The target was an SDR family NAD(P)-dependent oxidoreductase, or possibly one domain of it.

Target sequence: MTFPVLEGKVAIVTGAPMGMGESTAKLFAEAKAKVVIADFNEEKGCQVAEEIKAAGGEATFVKVDISNSEQVQEMVTFTVETYGKRVATQNMSTVT

Starting nanobody, numbered sequentially along the chain: QVQLQESGGGSVQAGGSLTLSCAASGYTSDDAITGWFRQAPGKENEGVAAITRSDGRTTYADSVKGRFTISRDNAKDTVYLRMNSLKPEDTAIYYCASLGFYSDRGTGFLYWGQGTQVTVSS

Computed backbone of the complex, before any changes:
Amino acid sequence: MTFPVLEGKVAIVTGAPMGMGESTAKLFAEAKAKVVIADFNEEKGCQVAEEIKAAGGEATFVKVDISNSEQVQEMVTFTVETYGKRVATQNMSTVT
Amino acid sequence: QVQLQESGGGSVQAGGSLTLSCAASGYTSDDAITGWFRQAPGKENEGVAAITRSDGRTTYADSVKGRFTISRDNAKDTVYLRMNSLKPEDTAIYYCASLGFYSDRGTGFLYWGQGTQVTVSS
């Protein structure tokens, strides 16, 4: 299942119910999204992120309790700063 | 915040048809993607079909192509999954999910429905 509508987009995927986040994250990565896996299960979340990267996609994991609104807000802020900042910093810092 | 409510699940015999509905409320973005995912007992969940809100482009899992049709009614904020030629292998809990995007950076949150059971007996 591939369509380019997600290219250039960042998808924050939560893992509730368990396993649905994994399959969804993989589909979004196949659609060229940068995927943030947001879950409290660090071992599983990191494994999914590594599987996506091994398949040529872009993914990262953020440990978060999705029932905690402060953690969710911090995760959103981090995601926007990370992907926006990385893209802008990479473009600026690679002027060599 | 977006809330999703699935409906239309039930029991049918193999070869039958069902139509699932996913009603959304609280949408704040026109650039959304809504899809159906399913989880059968003892299996990982899988994506079934998805449709874009803005221009109606669709995608399907290979296992359902030619049998399932996803469609939308933006006036009602509702996405439909028409399931024809159902097989026992289609038995699962079907979840609606919607990914809405922030307009300035294309960052989106995924929202999930509660799930609706589809049972296909031989």
């Amino acid at each position: 299942m591939t369509f380019p509508v997600l290219e250039g987009k960042v998808a924050i995927v939560t893992g509730a119910p368990m396993g649905m986040g994994e399959s969804t994250a993989k589909l979004f990565a196949e659609a060229k999204a940068k995927v943030v896996i947001a879950d409290f299960n660090e071992e599983k979340g990191c494994q999914v992120a590594e599987e996506i990267k091994a398949a040529g996609g872009e993914a990262t994991f953020v440990k978060v309790d999705i029932s905690n609104s402060e953690q969710v807000q911090e995760m959103v802020t981090f995601t926007v700063e990370t992907y926006g900042k990385r893209v802008a910093t990479q473009n600026m810092s690679t002027v060599t | 915040q977006v809330q999703l409510q699935e409906s239309g699940g039930g029991s049918v015999q193999a070869g039958g048809s069902l139509t699932l509905s996913c009603a959304a409320s609280g949408y704040t973005s026109d650039d959304a993607i809504t899809g159906w995912f399913r989880q059968a007992p003892g299996k990982e969940n899988e994506g079934v079909a998805a449709i874009t809100r803005s221009d109606g482009r669709t995608t399907y899992a290979d296992s359902v192509k030619g049998r399932f049709t996803i469609s939308r009614d933006n006036a009602k904020d509702t996405v439909y999954l028409r399931m024809n030629s159902l097989k026992p292998e289609d038995t699962a809990i079907y979840y609606c999910a919607s990914l809405g995007f922030y307009s300035d950076r294309g960052t989106g949150f995924l929202y999930w429905g509660q799930g609706t059971q589809v049972t296909v007996s031989s």

All structures and binding outcomes here were predicted by computer, not measured.

Round 1 put aspartate in place of Gly106 and isoleucine in place of Phe109, in the nanobody's CDR3 loop. Neither original residue had assignable contacts, because the starting design could not be placed reliably. Computed binding went up, and this became the working design. Asp106 formed a salt bridge with target Lys9 and a backbone hydrogen bond with Val10, while Ile109 lay against target Ile12 and Thr14. Together they probably anchored the loop along this strand.

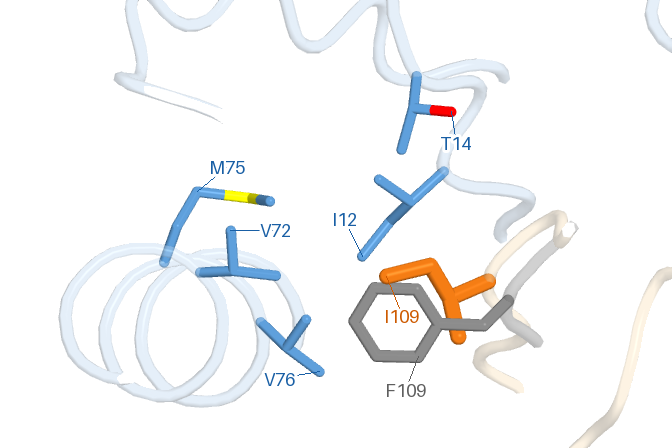
Isoleucine in place of Phe109, near target Ile12 and Thr14, with the old side chain gray, the new one orange and target residues blue. These views use one predicted model apiece and draw its polar contacts as dashes; a bond that most other predictions lack is treated as absent in the text.

Round 2 tried valine in place of Leu99 and tryptophan in place of Leu110, both in CDR3. Leu99 had touched target Ala11 and Phe28; Leu110 had touched target Val13, Thr24 and Phe28 and paired backbones with Ile12. The calculation strongly disfavored the pair. No reliable pose remained, perhaps because shrinking one leucine and enlarging the other spoiled their fit around Phe28.

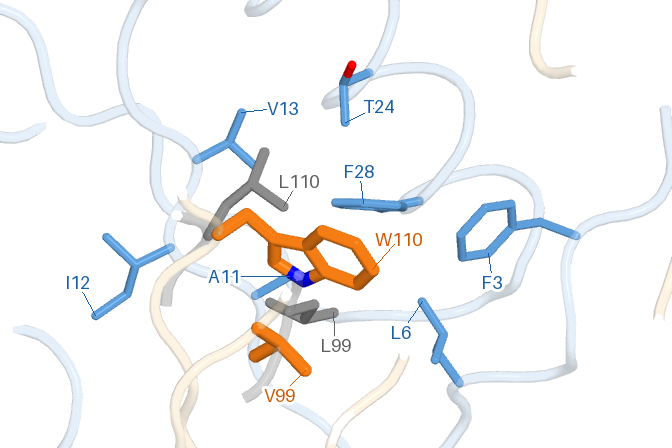
Valine at 99 and tryptophan at 110, with target Ala11, Val13 and Phe28.

Round 3 introduced phenylalanine in place of Gly108, whose backbone was hydrogen-bonded to target Val10 and Ile12, and isoleucine in place of Leu110. Computed binding went down. Phe108 reached target Leu6, Ala11 and Phe28, but nanobody Leu99 lost Ala11, suggesting that the ring crowded it. Ile110 gained a hydrogen bond to target Thr14 but, like framework Phe37, lost Thr24.

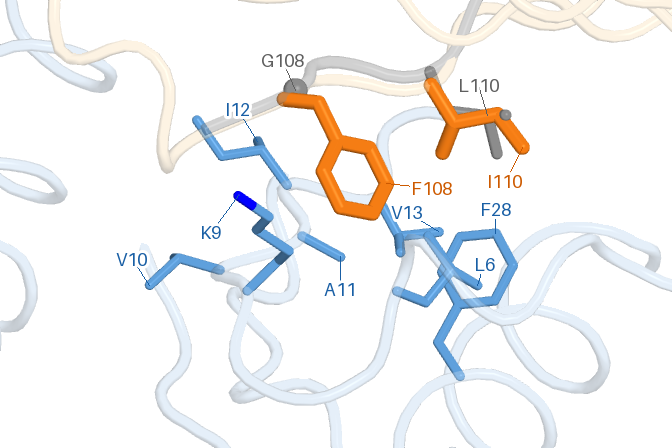
Phenylalanine at 108 and isoleucine at 110, with target Ala11, Val13 and Phe28.

Round 4 used glycine in place of Asp106, the partner of target Lys9, and valine in place of Thr107, which rested on target Val10, Ile12 and Val80. The combination was predicted to be harmless, without benefit, and was not kept. The salt bridge vanished while Val107 added target Thr79, so a loss and a gain may have cancelled.

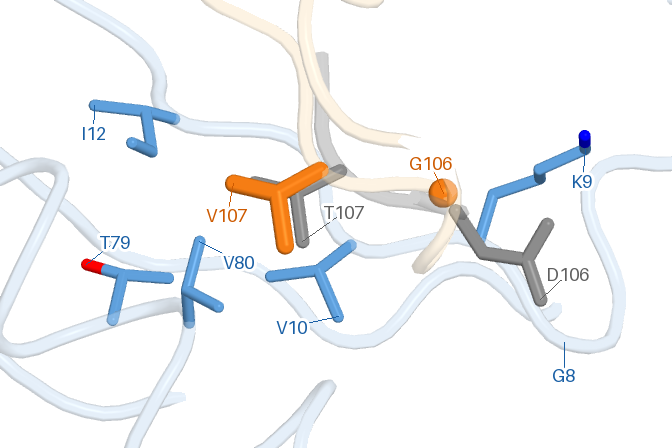
Glycine at 106 and valine at 107, with target Lys9, Val10 and Thr79.

Round 5 combined valine in place of Thr107 with valine in place of Arg105, which had no persistent contact. The variant was predicted to bind more tightly and became the working design. Val105 met target Val80, and Val107 again added Thr79. Nonpolar side chains plausibly suited this largely hydrophobic patch between strand and helix.

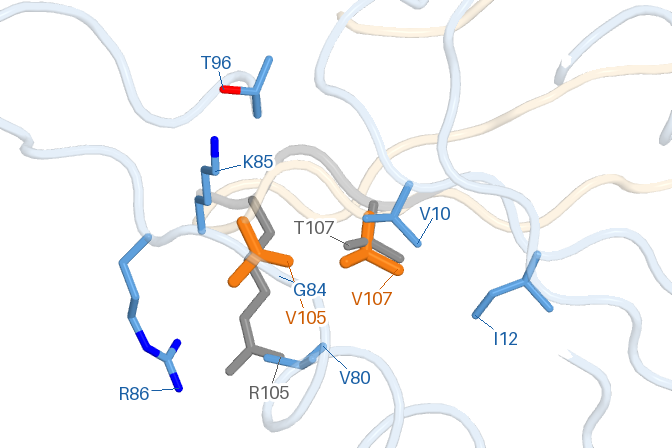
Valines at 105 and 107, with target Val10, Ile12 and Val80.

Round 6 placed leucine in place of CDR1 Asp31, then salt-bridged to target Lys9, and glutamine in place of CDR3 Tyr102, which lay on target Val76. The calculation disfavored this variant. Leu31 found no lasting partner and Gln102 only grazed target Met92; losing the charge pair, the nonpolar contact or both could have been responsible.

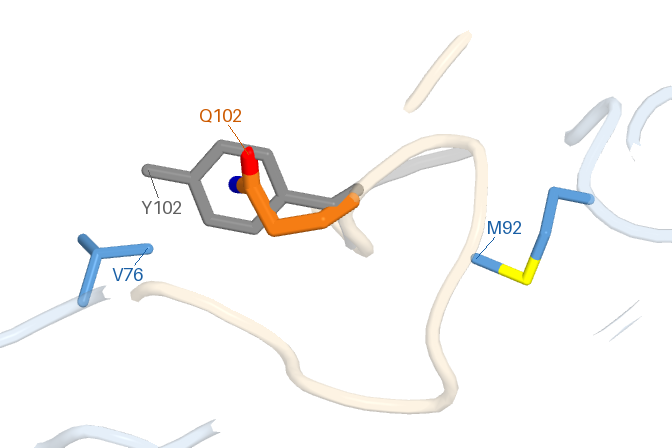
Glutamine at 102, with target Val76 and Met92.

Round 7 tested asparagine in place of Gly100, which had no regular contact, and leucine in place of Tyr102, the neighbor of target Val76. Computed binding rose, and both mutations entered the working design. Asn100 stayed clear of the target and Leu102 merely brushed target Val76 and Val80, so contacts did not explain the gain.

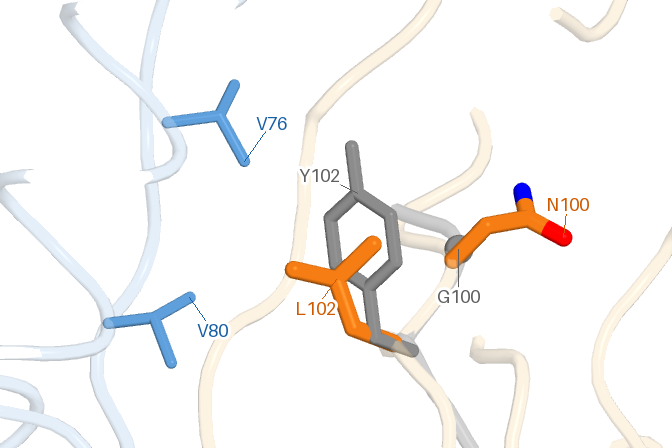
Asparagine at 100 and leucine at 102, with target Val76 and Val80.

Round 8 brought tryptophan in place of CDR2 Ala50, tryptophan in place of Phe101 and methionine in place of Val107. The old residues had touched, respectively, target Phe3, Lys9, and the patch of Val10, Ile12, Thr79 and Val80. Much weaker binding was predicted. Those contacts survived, with Trp50 adding target Met1, Leu27 and Phe28 and Trp101 adding Leu6. The extra bulk may have strained the fit.

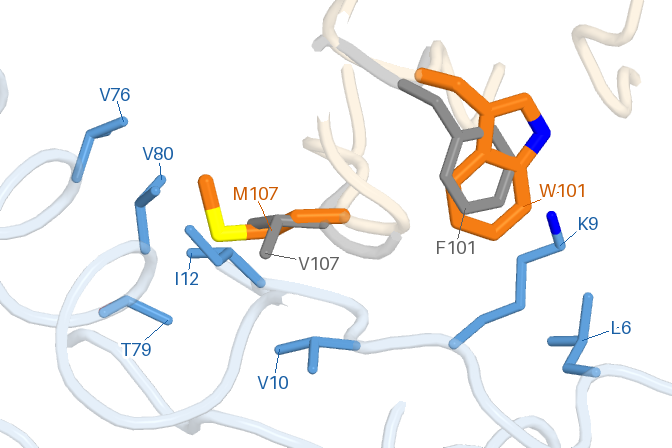
Tryptophan at 101 and methionine at 107, with target Leu6, Lys9 and Val80.

Round 9 had glutamate in place of Asp31, by now without a stable contact, and tyrosine in place of Leu110, still against target Val13, Thr24 and Phe28. Computed binding fell sharply. Glu31 scarcely reached target Lys9. Tyr110 added hydrogen bonds to target Thr14 and Thr24, but framework Trp112 lost target Met20 and Thr24, as though the larger ring had displaced it.

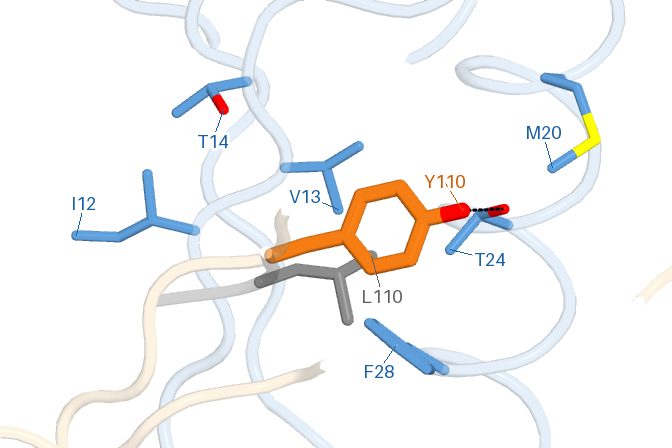
Tyrosine at 110, with target Thr14, Met20 and Thr24.

Round 10 paired glutamate in place of Asp31 with phenylalanine in place of Val107, which sat by target Val10, Ile12, Thr79 and Val80. This was predicted to be very harmful. Glu31 formed a salt bridge with target Lys9 and Phe107 extended to target Val76 and Met92, yet nanobody Val105 lost Val80. The ring may have been too large, although the glutamate could not be cleared of blame.

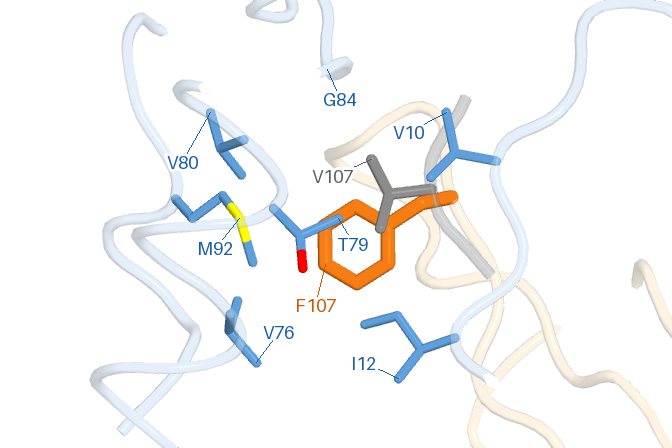
Phenylalanine at 107, with target Val76, Val80 and Met92.

Round 11 set tyrosine in place of Asp106 and serine in place of Gly108. Asp106 had touched target Lys9 and paired backbones with Val10 and Lys85; Gly108 had paired with target Val10 and Ile12. The result was predicted to bind far more weakly. Tyr106 rested on target Lys85 and Val87 but lost Lys9 and the Lys85 backbone bond. Ser108 added a hydrogen bond to target Val10, while nanobody Leu99 again lost Ala11, suggesting little room for a side chain at 108.

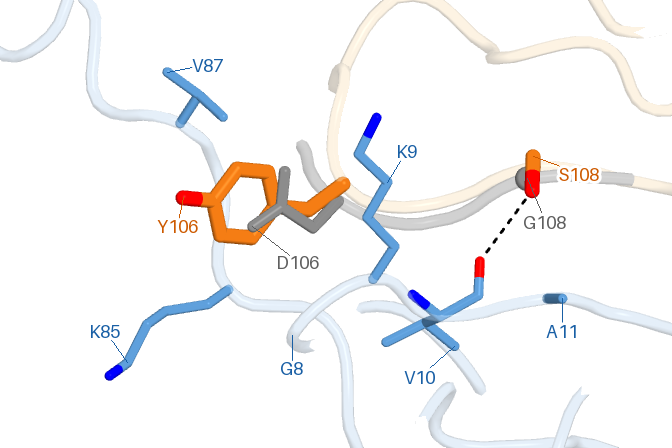
Tyrosine at 106 and serine at 108, with target Lys9, Val10 and Lys85.

Round 12 introduced serine in place of CDR2 Arg57, glutamate in place of Ser103 and asparagine in place of Asp104. Arg57 had skimmed target Pro4 and Val5, Ser103 had no steady partner, and Asp104 paired backbones with target Val87. The calculation favored the set, which was carried forward. Asn104 kept that pairing, Ser57 and Glu103 made no lasting contact, and nanobody Leu99 gained target Leu6. The cause of the improvement remained unclear.

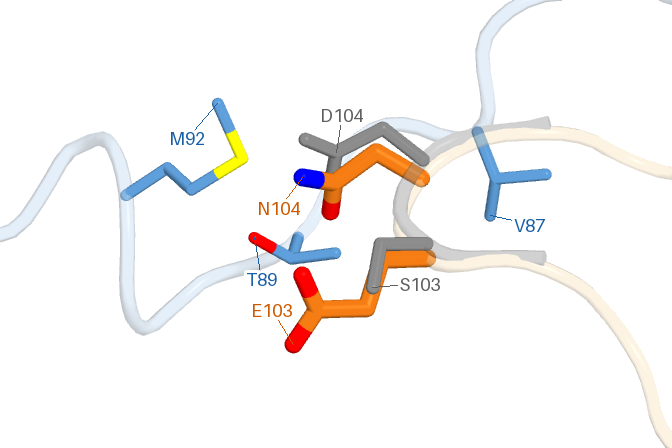
Glutamate at 103 and asparagine at 104, with target Val87, Thr89 and Met92.

Round 13 tried glycine in place of Ala50, arginine in place of Thr59 and phenylalanine in place of Leu99. Ala50 had touched target Phe3; Thr59 had touched target Pro4 and hydrogen-bonded to the Thr2 backbone; Leu99 had contacted target Leu6, Ala11 and Phe28. Computed binding dropped. Arg59 lay on Phe3 and Pro4 without the hydrogen bond, Gly50 and CDR1 Ile33 lost Phe3, and Phe99 lost Leu6. The hold on the target's N-terminal loop had probably loosened.

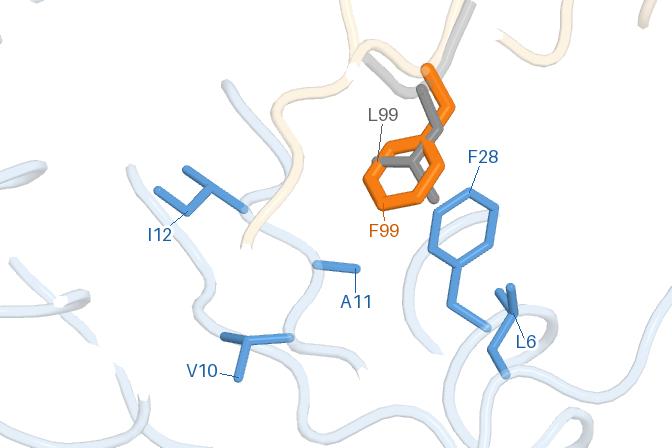
Phenylalanine at 99, with target Leu6, Ala11 and Phe28.

Round 14 used lysine in place of Phe101, which lay against target Lys9, and phenylalanine in place of Val105, by then only lightly touching target Val80 and Lys85 to Val87. The pair was strongly disfavored by the calculation. Phe105 settled on target Val80 and Arg86, but Lys101 lost contact, possibly repelled by Lys9. Nanobody Ile33 and Phe37 also lost contacts, suggesting a wider shift.

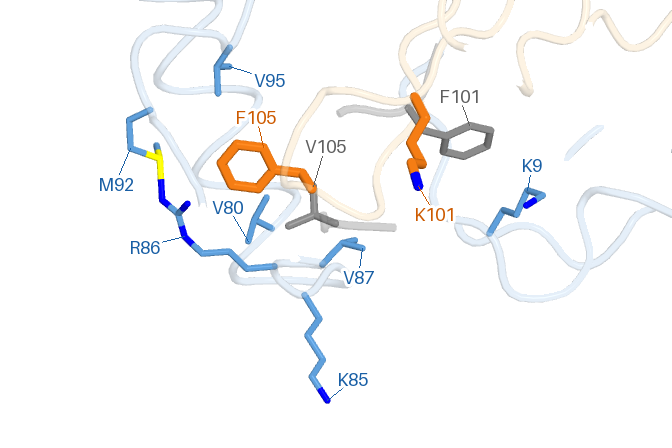
Lysine at 101 and phenylalanine at 105, with target Lys9, Val80 and Arg86.

Round 15 put arginine in place of Asn104, glutamine in place of Val105 and leucine in place of Val107. Asn104 had paired with target Val87, Val105 had grazed the same loop, and Val107 had touched target Val10, Ile12 and Val80. Computed binding went down steeply. Gln105 only brushed Val87, and Leu107 traded Val80 for Thr79. Backbone bonds from nanobody residues 104 and 106 to target Val87 and Lys85 disappeared, so CDR3 had probably slipped from that loop.

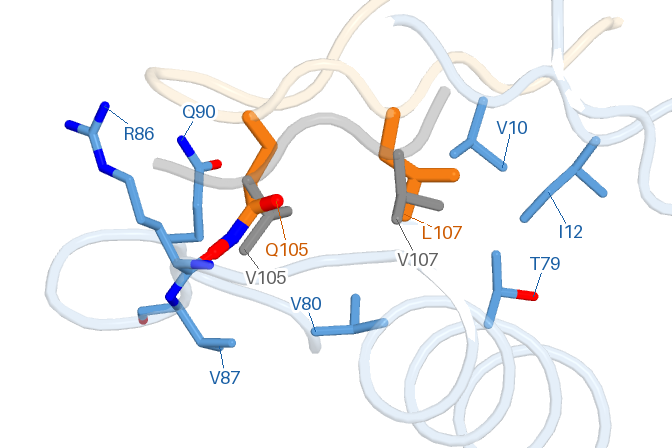
Glutamine at 105 and leucine at 107, with target Thr79, Val80 and Val87.

Round 16 tested isoleucine in place of Thr59, valine in place of Leu102 and aspartate in place of Val107. Thr59 had engaged target Thr2 and Pro4, Leu102 had skimmed target Val76 and Val80, and Val107 had occupied its hydrophobic patch. The mutations together were predicted to be severely harmful. No dependable pose emerged; burying a charge at 107 was a plausible cause, though it was not isolated.

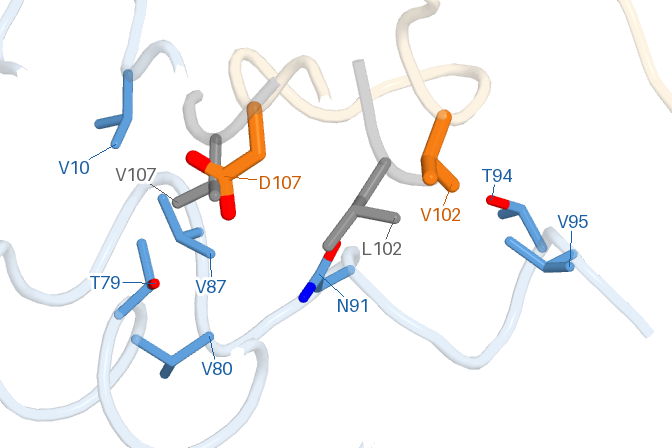
Valine at 102 and aspartate at 107, with target Val10, Thr79 and Val80.

The best design was that of round 12, predicted to bind far more tightly than the start, with moderate confidence in its interface. It carried Ser57, Asn100, Leu102, Glu103, Asn104, Val105, Asp106, Val107 and Ile109.

Final nanobody: QVQLQESGGGSVQAGGSLTLSCAASGYTSDDAITGWFRQAPGKENEGVAAITRSDGSTTYADSVKGRFTISRDNAKDTVYLRMNSLKPEDTAIYYCASLNFLENVDVGILYWGQGTQVTVSS

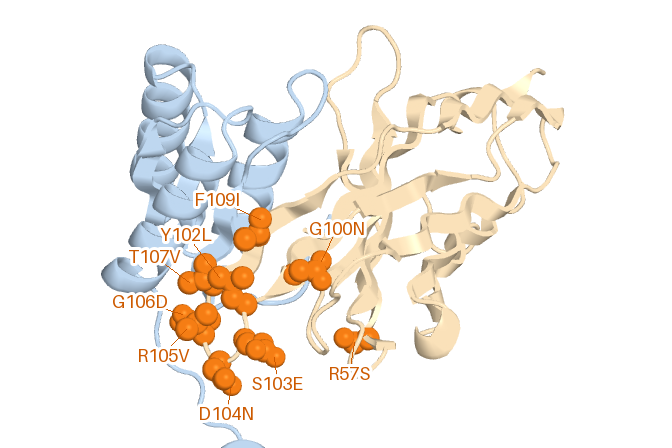
The final complex, with the target pale blue, the nanobody pale orange and mutated side chains as orange spheres.

Although no mutation was tested alone, the predictions favored a CDR3 whose backbone paired with target Val10 and Ile12 through nanobody residues 106, 108 and 110, and with target Lys85 and Val87 through 106 and 104. The preferred side chains were aspartate at 106 and phenylalanine at 101 beside target Lys9, compact valine at 107, glycine at 108, isoleucine at 109, and leucines at 99 and 110 against target Phe28. Nanobody Ile33, Ala50 and Thr59 held the target's N-terminal loop, while framework Phe37, Asn45, Tyr95 and Trp112 covered the region around target Met20. The calculation disfavored variants with larger or charged residues at 107, a side chain at 108, a positive charge at 101, or either leucine replaced, even when they added contacts.